# Mutating a minibinder against a bacterial STAS/SEC14 domain-containing protein

Target sequence: MPIKYSVSDDGHFINAVASGLVTAQEFIEYELAHAVDKRIRTPLYELLVIEPGAFRQIATEDISRVIEQRMDLPEPPVTHHCAIVVAESDYHAWDLAKFYEGMFRLHYPEVVIVFADPVTARIWLGMEKD

Starting binder sequence: NYTKHASLMVSDRTEAKVDKALDELERKESISEEKRRRFKRILKEGKKILAEYKEKVENNFSPAEMVDFIHKNEKKFDEYHQVIAEVKSS

Predicted complex (target, then binder):
Amino acid sequence: MPIKYSVSDDGHFINAVASGLVTAQEFIEYELAHAVDKRIRTPLYELLVIEPGAFRQIATEDISRVIEQRMDLPEPPVTHHCAIVVAESDYHAWDLAKFYEGMFRLHYPEVVIVFADPVTARIWLGMEKD
Amino acid sequence: NYTKHASLMVSDRTEAKVDKALDELERKESISEEKRRRFKRILKEGKKILAEYKEKVENNFSPAEMVDFIHKNEKKFDEYHQVIAEVKSS
């Protein structure tokens, strides 16, 4: 499975890695699955690391489809922070992540921020205590 | 095509949330008239921004241009999401 994720024991943290070649369907399935996962508790902090090239088949319309389909679900808890880690040299994935960040802000009360550095992303989410 | 259709459908659903909040706001008795006027202004501005967004989708603005538009209006998006949540919760 190109997007593998885990939920922390307390339910407040999601760690996900997109690797290899992610299809639009796999991306949509990840977004829908973690939105209804019963292990998850609010406030929710999500880390998604996109490995170089993993998102080369994803387009902006796929992000719109994710939001459309999530709007068919019961409205999620208010607090949801998502950090997306993408190498700046992966221009396609970077542009998509920035579009994802903006689209969620416009249509959904989820805060998404794009980072080039996974350490900074973990700090923002509160995953690194030290 | 289908790409534009999904983006426009999402925008219509968001606009419906704002319209519902406007209706609920008009009926809410537990809110001061000063606060009602402020919330109404915020929600109406949200509708205006959504209309601008939909126009840019129809005119094939690039992802980068859309990101720029969204960032320029970020505070206004935060405001109407807060108002929608507050109106629904009380």
């Amino acid at each position: 499975m190109p997007i593998k994720y885990s939920v922390s024991d307390d339910g407040h943290f999601i760690n996900a890695v997109a690797s290899g070649l992610v299809t639009a369907q796999e991306f949509i399935e990840y977004e829908l699955a973690h939105a209804v996962d019963k292990r998850i508790r609010t406030p929710l902090y999500e880390l998604l690391v996109i490995e170089p090239g993993a998102f080369r088949q994803i387009a902006t319309e796929d992000i719109s489809r994710v939001i459309e389909q999530r709007m068919d679900l019961p409205e999620p808890p208010v607090t949801h922070h998502c950090a997306i880690v993408v190498a700046e040299s992966d221009y396609h994935a970077w542009d998509l992540a920035k579009f994802y960040e903006g689209m969620f802000r416009l249509h959904y009360p989820e805060v998404v921020i794009v980072f080039a550095d996974p350490v900074t992303a973990r700090i923002w989410l509160g995953m690194e205590k030290d | 095509n289908y790409t534009k259709h999904a983006s426009l459908m999402v925008s219509d659903r968001t606009e419906a949330k704002v319209d519902k909040a406007l209706d609920e706001l008009e009926r809410k008795e537990s809110i001061s008239e000063e606060k009602r006027r402020r919330f109404k202004r915020i929600l109406k501005e949200g509708k205006k921004i959504l209309a601008e967004y939909k126009e840019k989708v129809e005119n094939n603005f690039s992802p980068a241009e859309m990101v720029d538009f969204i960032h320029k209006n970020e505070k206004k998006f935060d405001e109407y999401h807060q108002v929608i949540a507050e109106v629904k919760s009380s």

All structures and outcomes were computed by a prediction model, not measured.

## Round 1: V10F

Per the model, V10F probably impaired recognition of the target. Neither valine nor the bulkier phenylalanine at this position in binder helix 1 gave a reliably placed complex, so contacts could not explain the decline.

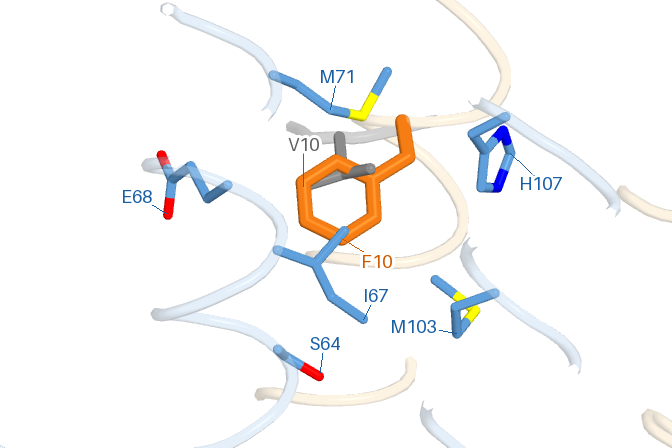
V10F near target I67, M71 and M103, with the old side chain gray, the new one orange and target residues blue. Here and below, any dashes link polar atoms that lie close in one sampled model; a bond that most other predictions lack is treated as absent in the text.

## Round 2: A6V

With A6V, predicted binding improved greatly. The previously uncertain complex became well defined, with V6 in helix 1 resting against target S64 and I67. The branched side chain plausibly filled a nonpolar space that alanine could not. A6V became the running best.

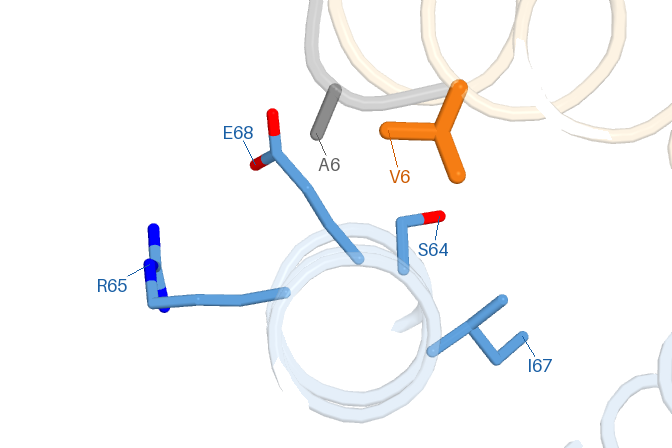
A6V beside target S64 and I67.

## Round 3: Y2W+T3Q

The Y2W+T3Q variant was predicted to bind far more weakly than the running best. At the start of helix 1, Y2 had lain against target S64, R65 and E68, hydrogen-bonding to E68. T3 had met target T60 and F99 and hydrogen-bonded to S64. Both replacements were larger and moved the polar groups, which may explain why the model could no longer place the binder reliably.

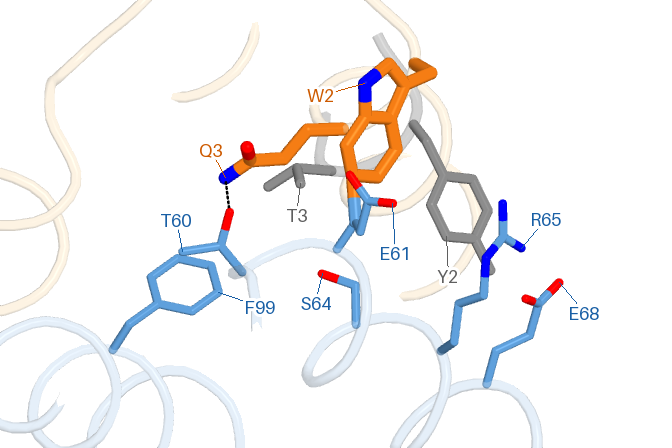
Y2W+T3Q near target S64, E68 and F99.

## Round 4: L50E+V67F

For L50E+V67F, the computed verdict was much worse. L50 in helix 2 had contacted target L106, and V67 in helix 3 target K98 and F99. The variant's placement was uncertain; a charge beside leucine or crowding by the new ring could have been responsible.

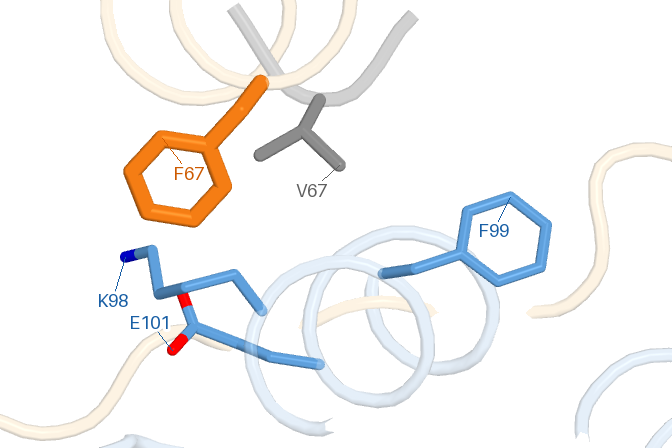
V67F near target K98 and F99, with the variant laid onto the earlier design's pose.

## Round 5: Y2E+K88R

The modelled complex bearing Y2E+K88R was likely far looser than the running best, and had no dependable geometry. Glutamate replaced the Y2 ring with a charge that could repel target E68. K88 in helix 3 had only grazed target E75, making its conservative replacement a less obvious cause.

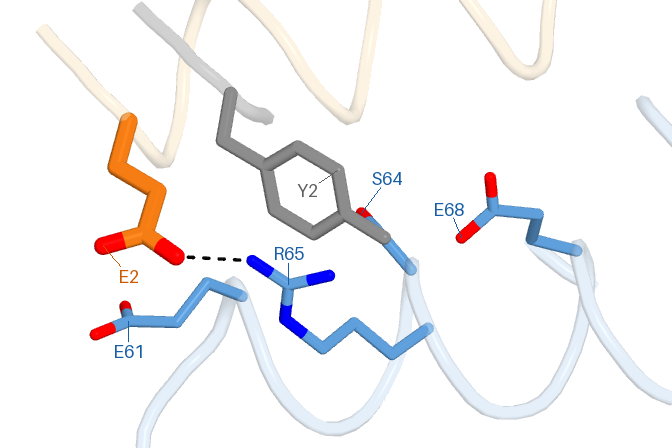
Y2E near target R65 and E68.

## Round 6: Y2N+Y53Q

Y2N+Y53Q read as a probable loss in affinity. N2, perhaps too short, kept none of the tyrosine's contacts, while Q53 in helix 2 still met target L106. Binder T3 lost its contacts as V6 and V10 gained others, suggesting that helix 1 had shifted.

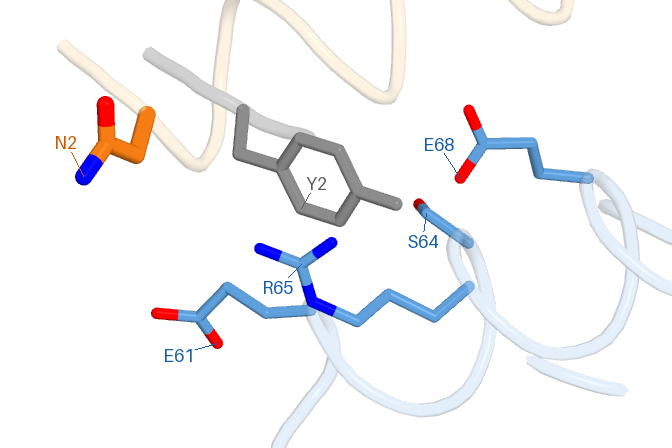
Y2N near target S64, R65 and E68.

## Round 7: V6L+M9Y

According to the model, V6L+M9Y probably impaired recognition severely. In helix 1, L6 kept target S64 but exchanged I67 for R65 and E68, while Y9 met E68 as methionine had. Binder Y2 lost its hold on S64 and E68, so the added bulk may have displaced the helix.

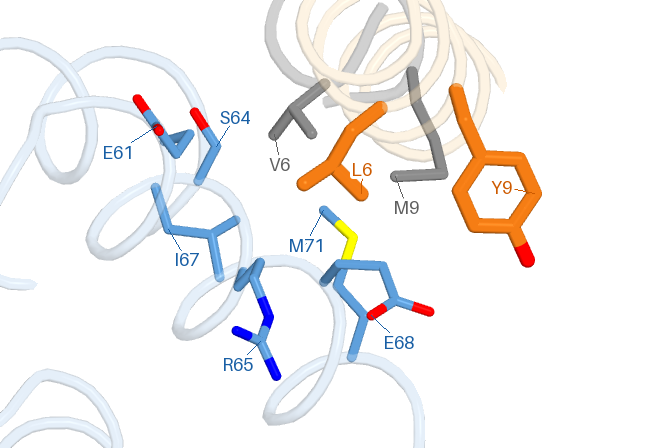
V6L+M9Y near target S64, I67 and E68.

## Round 8: S7D+P63A

With S7D+P63A, binding would probably be compromised. S7 in helix 1 had brushed target F99 and M103; D7 brushed S64, M103 and H107, bringing charge to a partly nonpolar surface. P63 in helix 3 had sat against target T60 and F99, which the smaller alanine scarcely reached. Binder Y2 also lost its hydrogen bond.

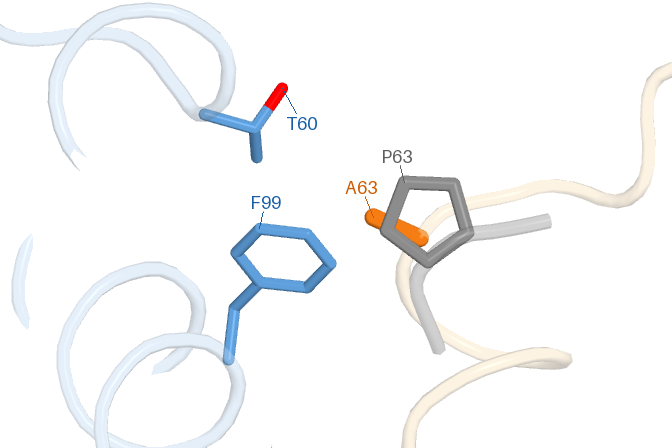
P63A beside target T60 and F99.

## Round 9: D78L+A85S

Much weaker binding was predicted for D78L+A85S, both in helix 3. D78 had formed a salt bridge with target R105, which leucine could not, while A85 had no lasting contact. The variant could not be placed with confidence, and the cause remained unresolved.

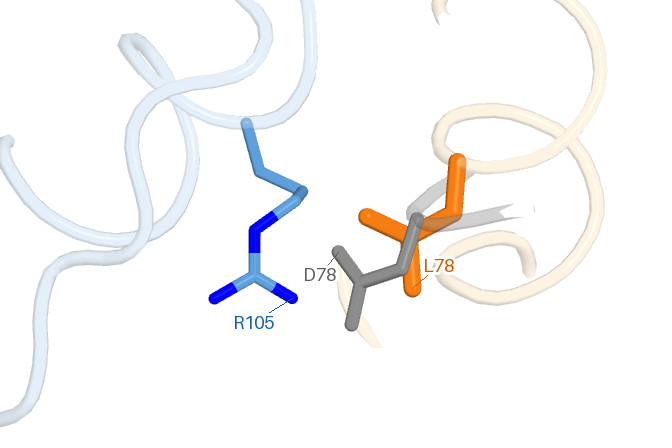
D78L beside target R105.

## Round 10: Y2N+T3E

The model's call on Y2N+T3E was much worse. N2 hydrogen-bonded to target E61 instead of E68, and E3 met target T60 and E61 but lost S64 and F99. Binder M9, V10 and V67 also gave up contacts, suggesting that the rearranged helix tip disturbed the wider interface.

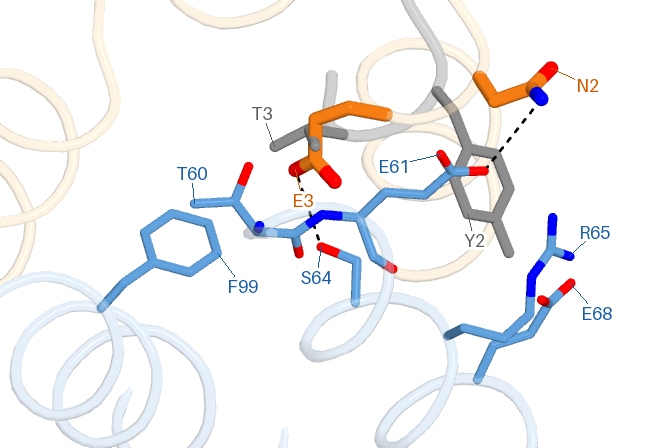
Y2N+T3E near target T60, E61 and S64.

## Round 11: Y2H+T3E

With Y2H+T3E, the predicted complex was far looser than the running best. H2 only skimmed target R65, and E3 lay close to target E61, where like charges probably repelled. Binder V10, I70 and H81 lost contacts too.

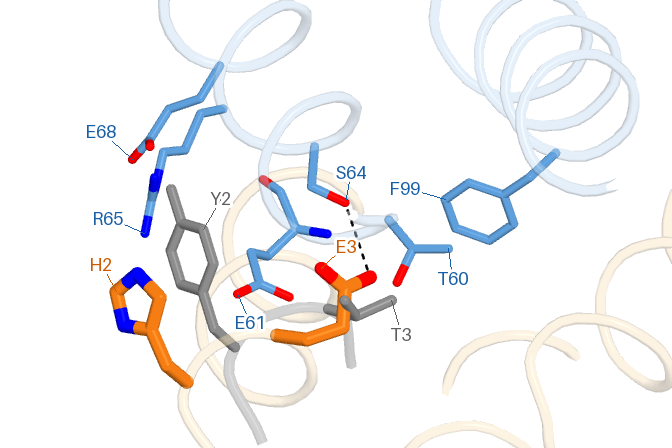
Y2H+T3E near target E61 and R65.

## Round 12: E65Q

E65Q probably brought a large loss in affinity. Neither side chain at this helix 3 position consistently touched the target, so local contacts offered no explanation. Binder Y2 nevertheless lost target S64 and E68, suggesting an indirect effect.

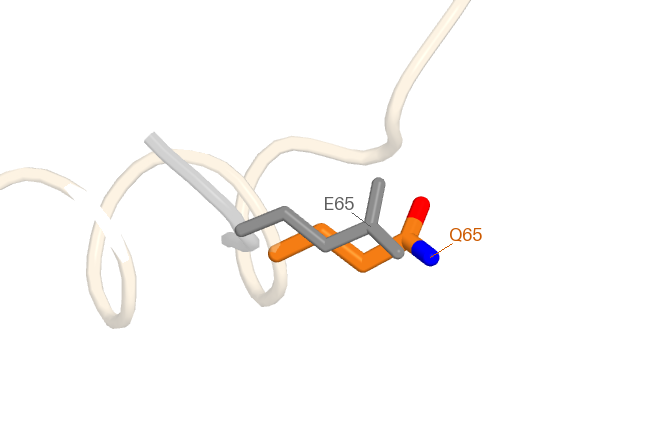
E65Q, with no target residue close enough to be drawn.

## Round 13: K44E+H81N

Per the model, K44E+H81N probably enhanced recognition. Position 44 in helix 2 stayed off the interface. H81 in helix 3 had hydrogen-bonded to the backbone of target R105, L106 and Y108 and leaned on H107, Y108 and P109. The smaller N81 kept only the R105 and L106 bonds, which suit an amide. Binder E74 gained target R105, while V10 and K17 lost H107. These contacts did not clearly explain the gain, and both mutations entered the running best.

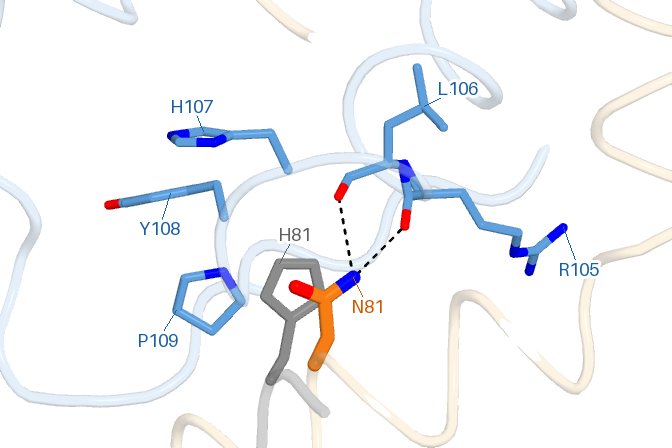
H81N beside target R105, L106 and Y108.

## Round 14: R13Y+P63E

With R13Y+P63E, predicted binding was severely compromised and the binder's position became uncertain. R13 in helix 1 had formed a salt bridge with target D72 and a hydrogen bond to the M71 backbone. Tyrosine removed that positive charge, while E63 put a charge where proline had met target T60 and F99. Either could have mattered.

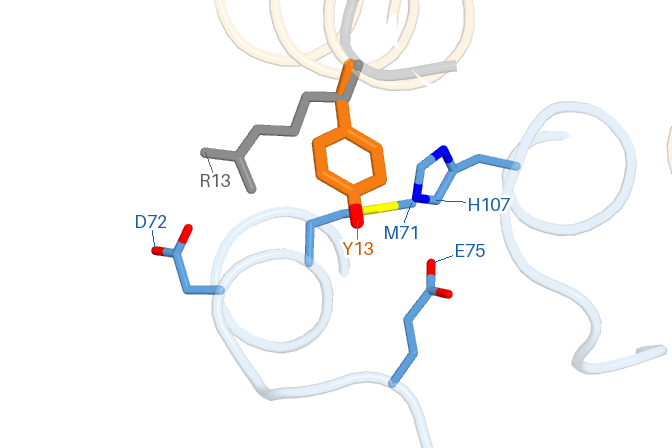
R13Y near target M71 and D72, with the variant laid onto the earlier design's pose.

## Round 15: D78N+Q82M

The D78N+Q82M variant was expected to bind more strongly than the running best. In helix 3, N78 gave up the salt bridge and only grazed target R105, while M82 lightly touched target P109, which glutamine had not steadily reached. Binder N81 gained P109 and K17 regained the H107 backbone, although E74 lost R105. A closer fit along this target loop may have helped, and the salt bridge appeared dispensable. Both mutations were carried forward.

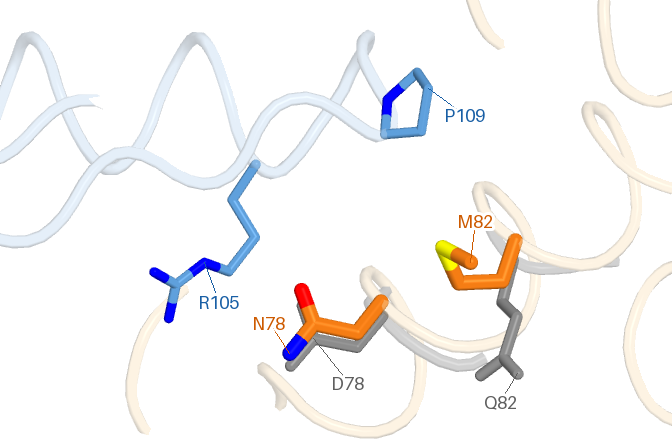
D78N+Q82M near target R105 and P109.

## Round 16: E33D

For E33D, the prediction was no real difference. This helix 2 position kept its charge and stayed clear of the target. The running best was retained.

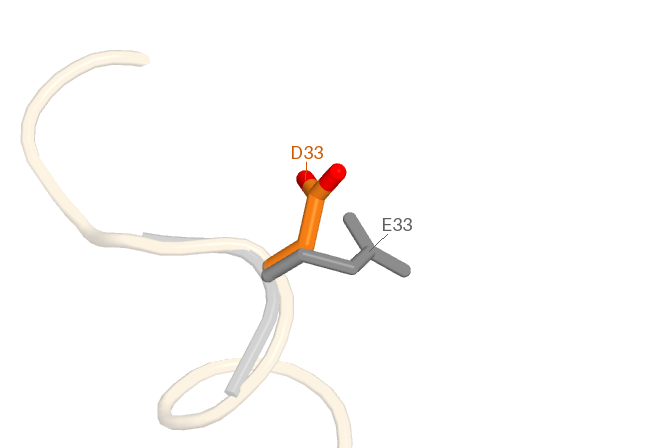
E33D, with no target residue near enough to be drawn.

## Round 17: Y2H+Y53E

The modelled complex bearing Y2H+Y53E was likely far looser, and its arrangement was unreliable. Histidine probably could not reproduce the Y2 hydrogen bond to target E68, and E53 introduced a charge where tyrosine had covered nonpolar target L106.

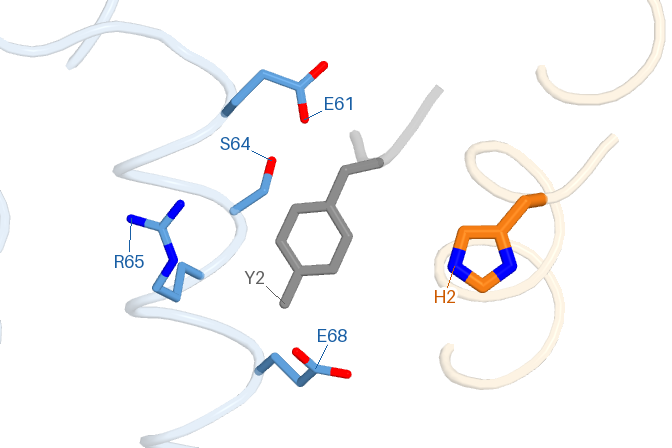
Y2H near target R65 and E68, with the variant laid onto the earlier design's pose.

## Round 18: R13P+K88Q

R13P+K88Q read as a large predicted loss in affinity, with no trustworthy placement. R13 had contacted target M71 and paired with D72, and K88 by now formed a salt bridge with target E75. Both positive charges were removed, and proline may also have distorted helix 1.

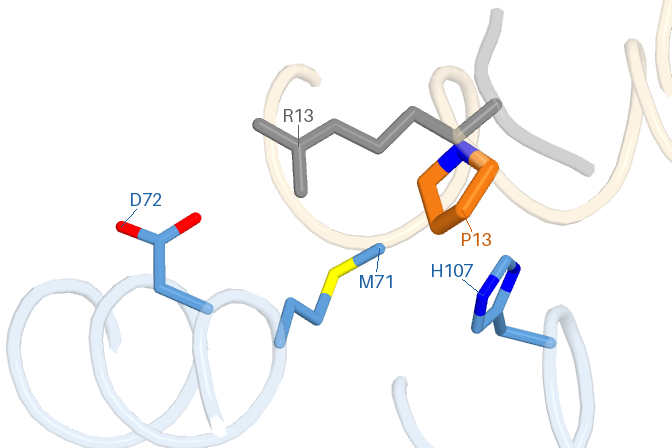
R13P near target M71 and D72, with the variant laid onto the earlier design's pose.

## The final design and what the target wants

The best design, from round 15, carried A6V+K44E+D78N+H81N+Q82M. It was predicted to bind far better than the start, with a well-defined interface.

Final binder sequence: NYTKHVSLMVSDRTEAKVDKALDELERKESISEEKRRRFKRILEEGKKILAEYKEKVENNFSPAEMVDFIHKNEKKFNEYNMVIAEVKSS

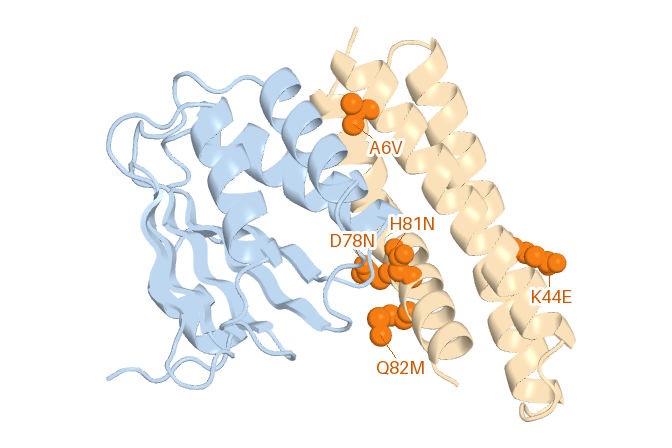
The final complex, with the target pale blue, the binder pale orange and side chains differing from the start as orange spheres.

Along binder helix 1, the predictions favor a compact, branched hydrophobe at position 6 against target S64 and I67; A6V was the only gain traced to a single mutation. They also favor Y2 and T3, which hydrogen-bonded to target E68 and S64. Every variant replacing either fared worse, though always with two mutations at once. Further along, nonpolar M9 and V10 covered target M71, R13 paired with D72, and polar T14 and K17 hydrogen-bonded to H107.

Elsewhere, the favored design covered target F99 and L106 with nonpolar or aromatic side chains: P63 and V67 at the former, and Y53, I70 and F77 at the latter. Binder Y80 and N81 donated hydrogen bonds to the target backbone around L106, and K88 paired with target E75. Neutral N78 was acceptable near target R105, at least alongside M82.

The predictions argue against acidic side chains facing target E61, E68, F99 or L106, added bulk at binder positions 6, 9, 10 and 67, and replacing R13, although most of that evidence came from paired mutations. E65Q showed that even a conservative change without direct target contact could be costly in the model.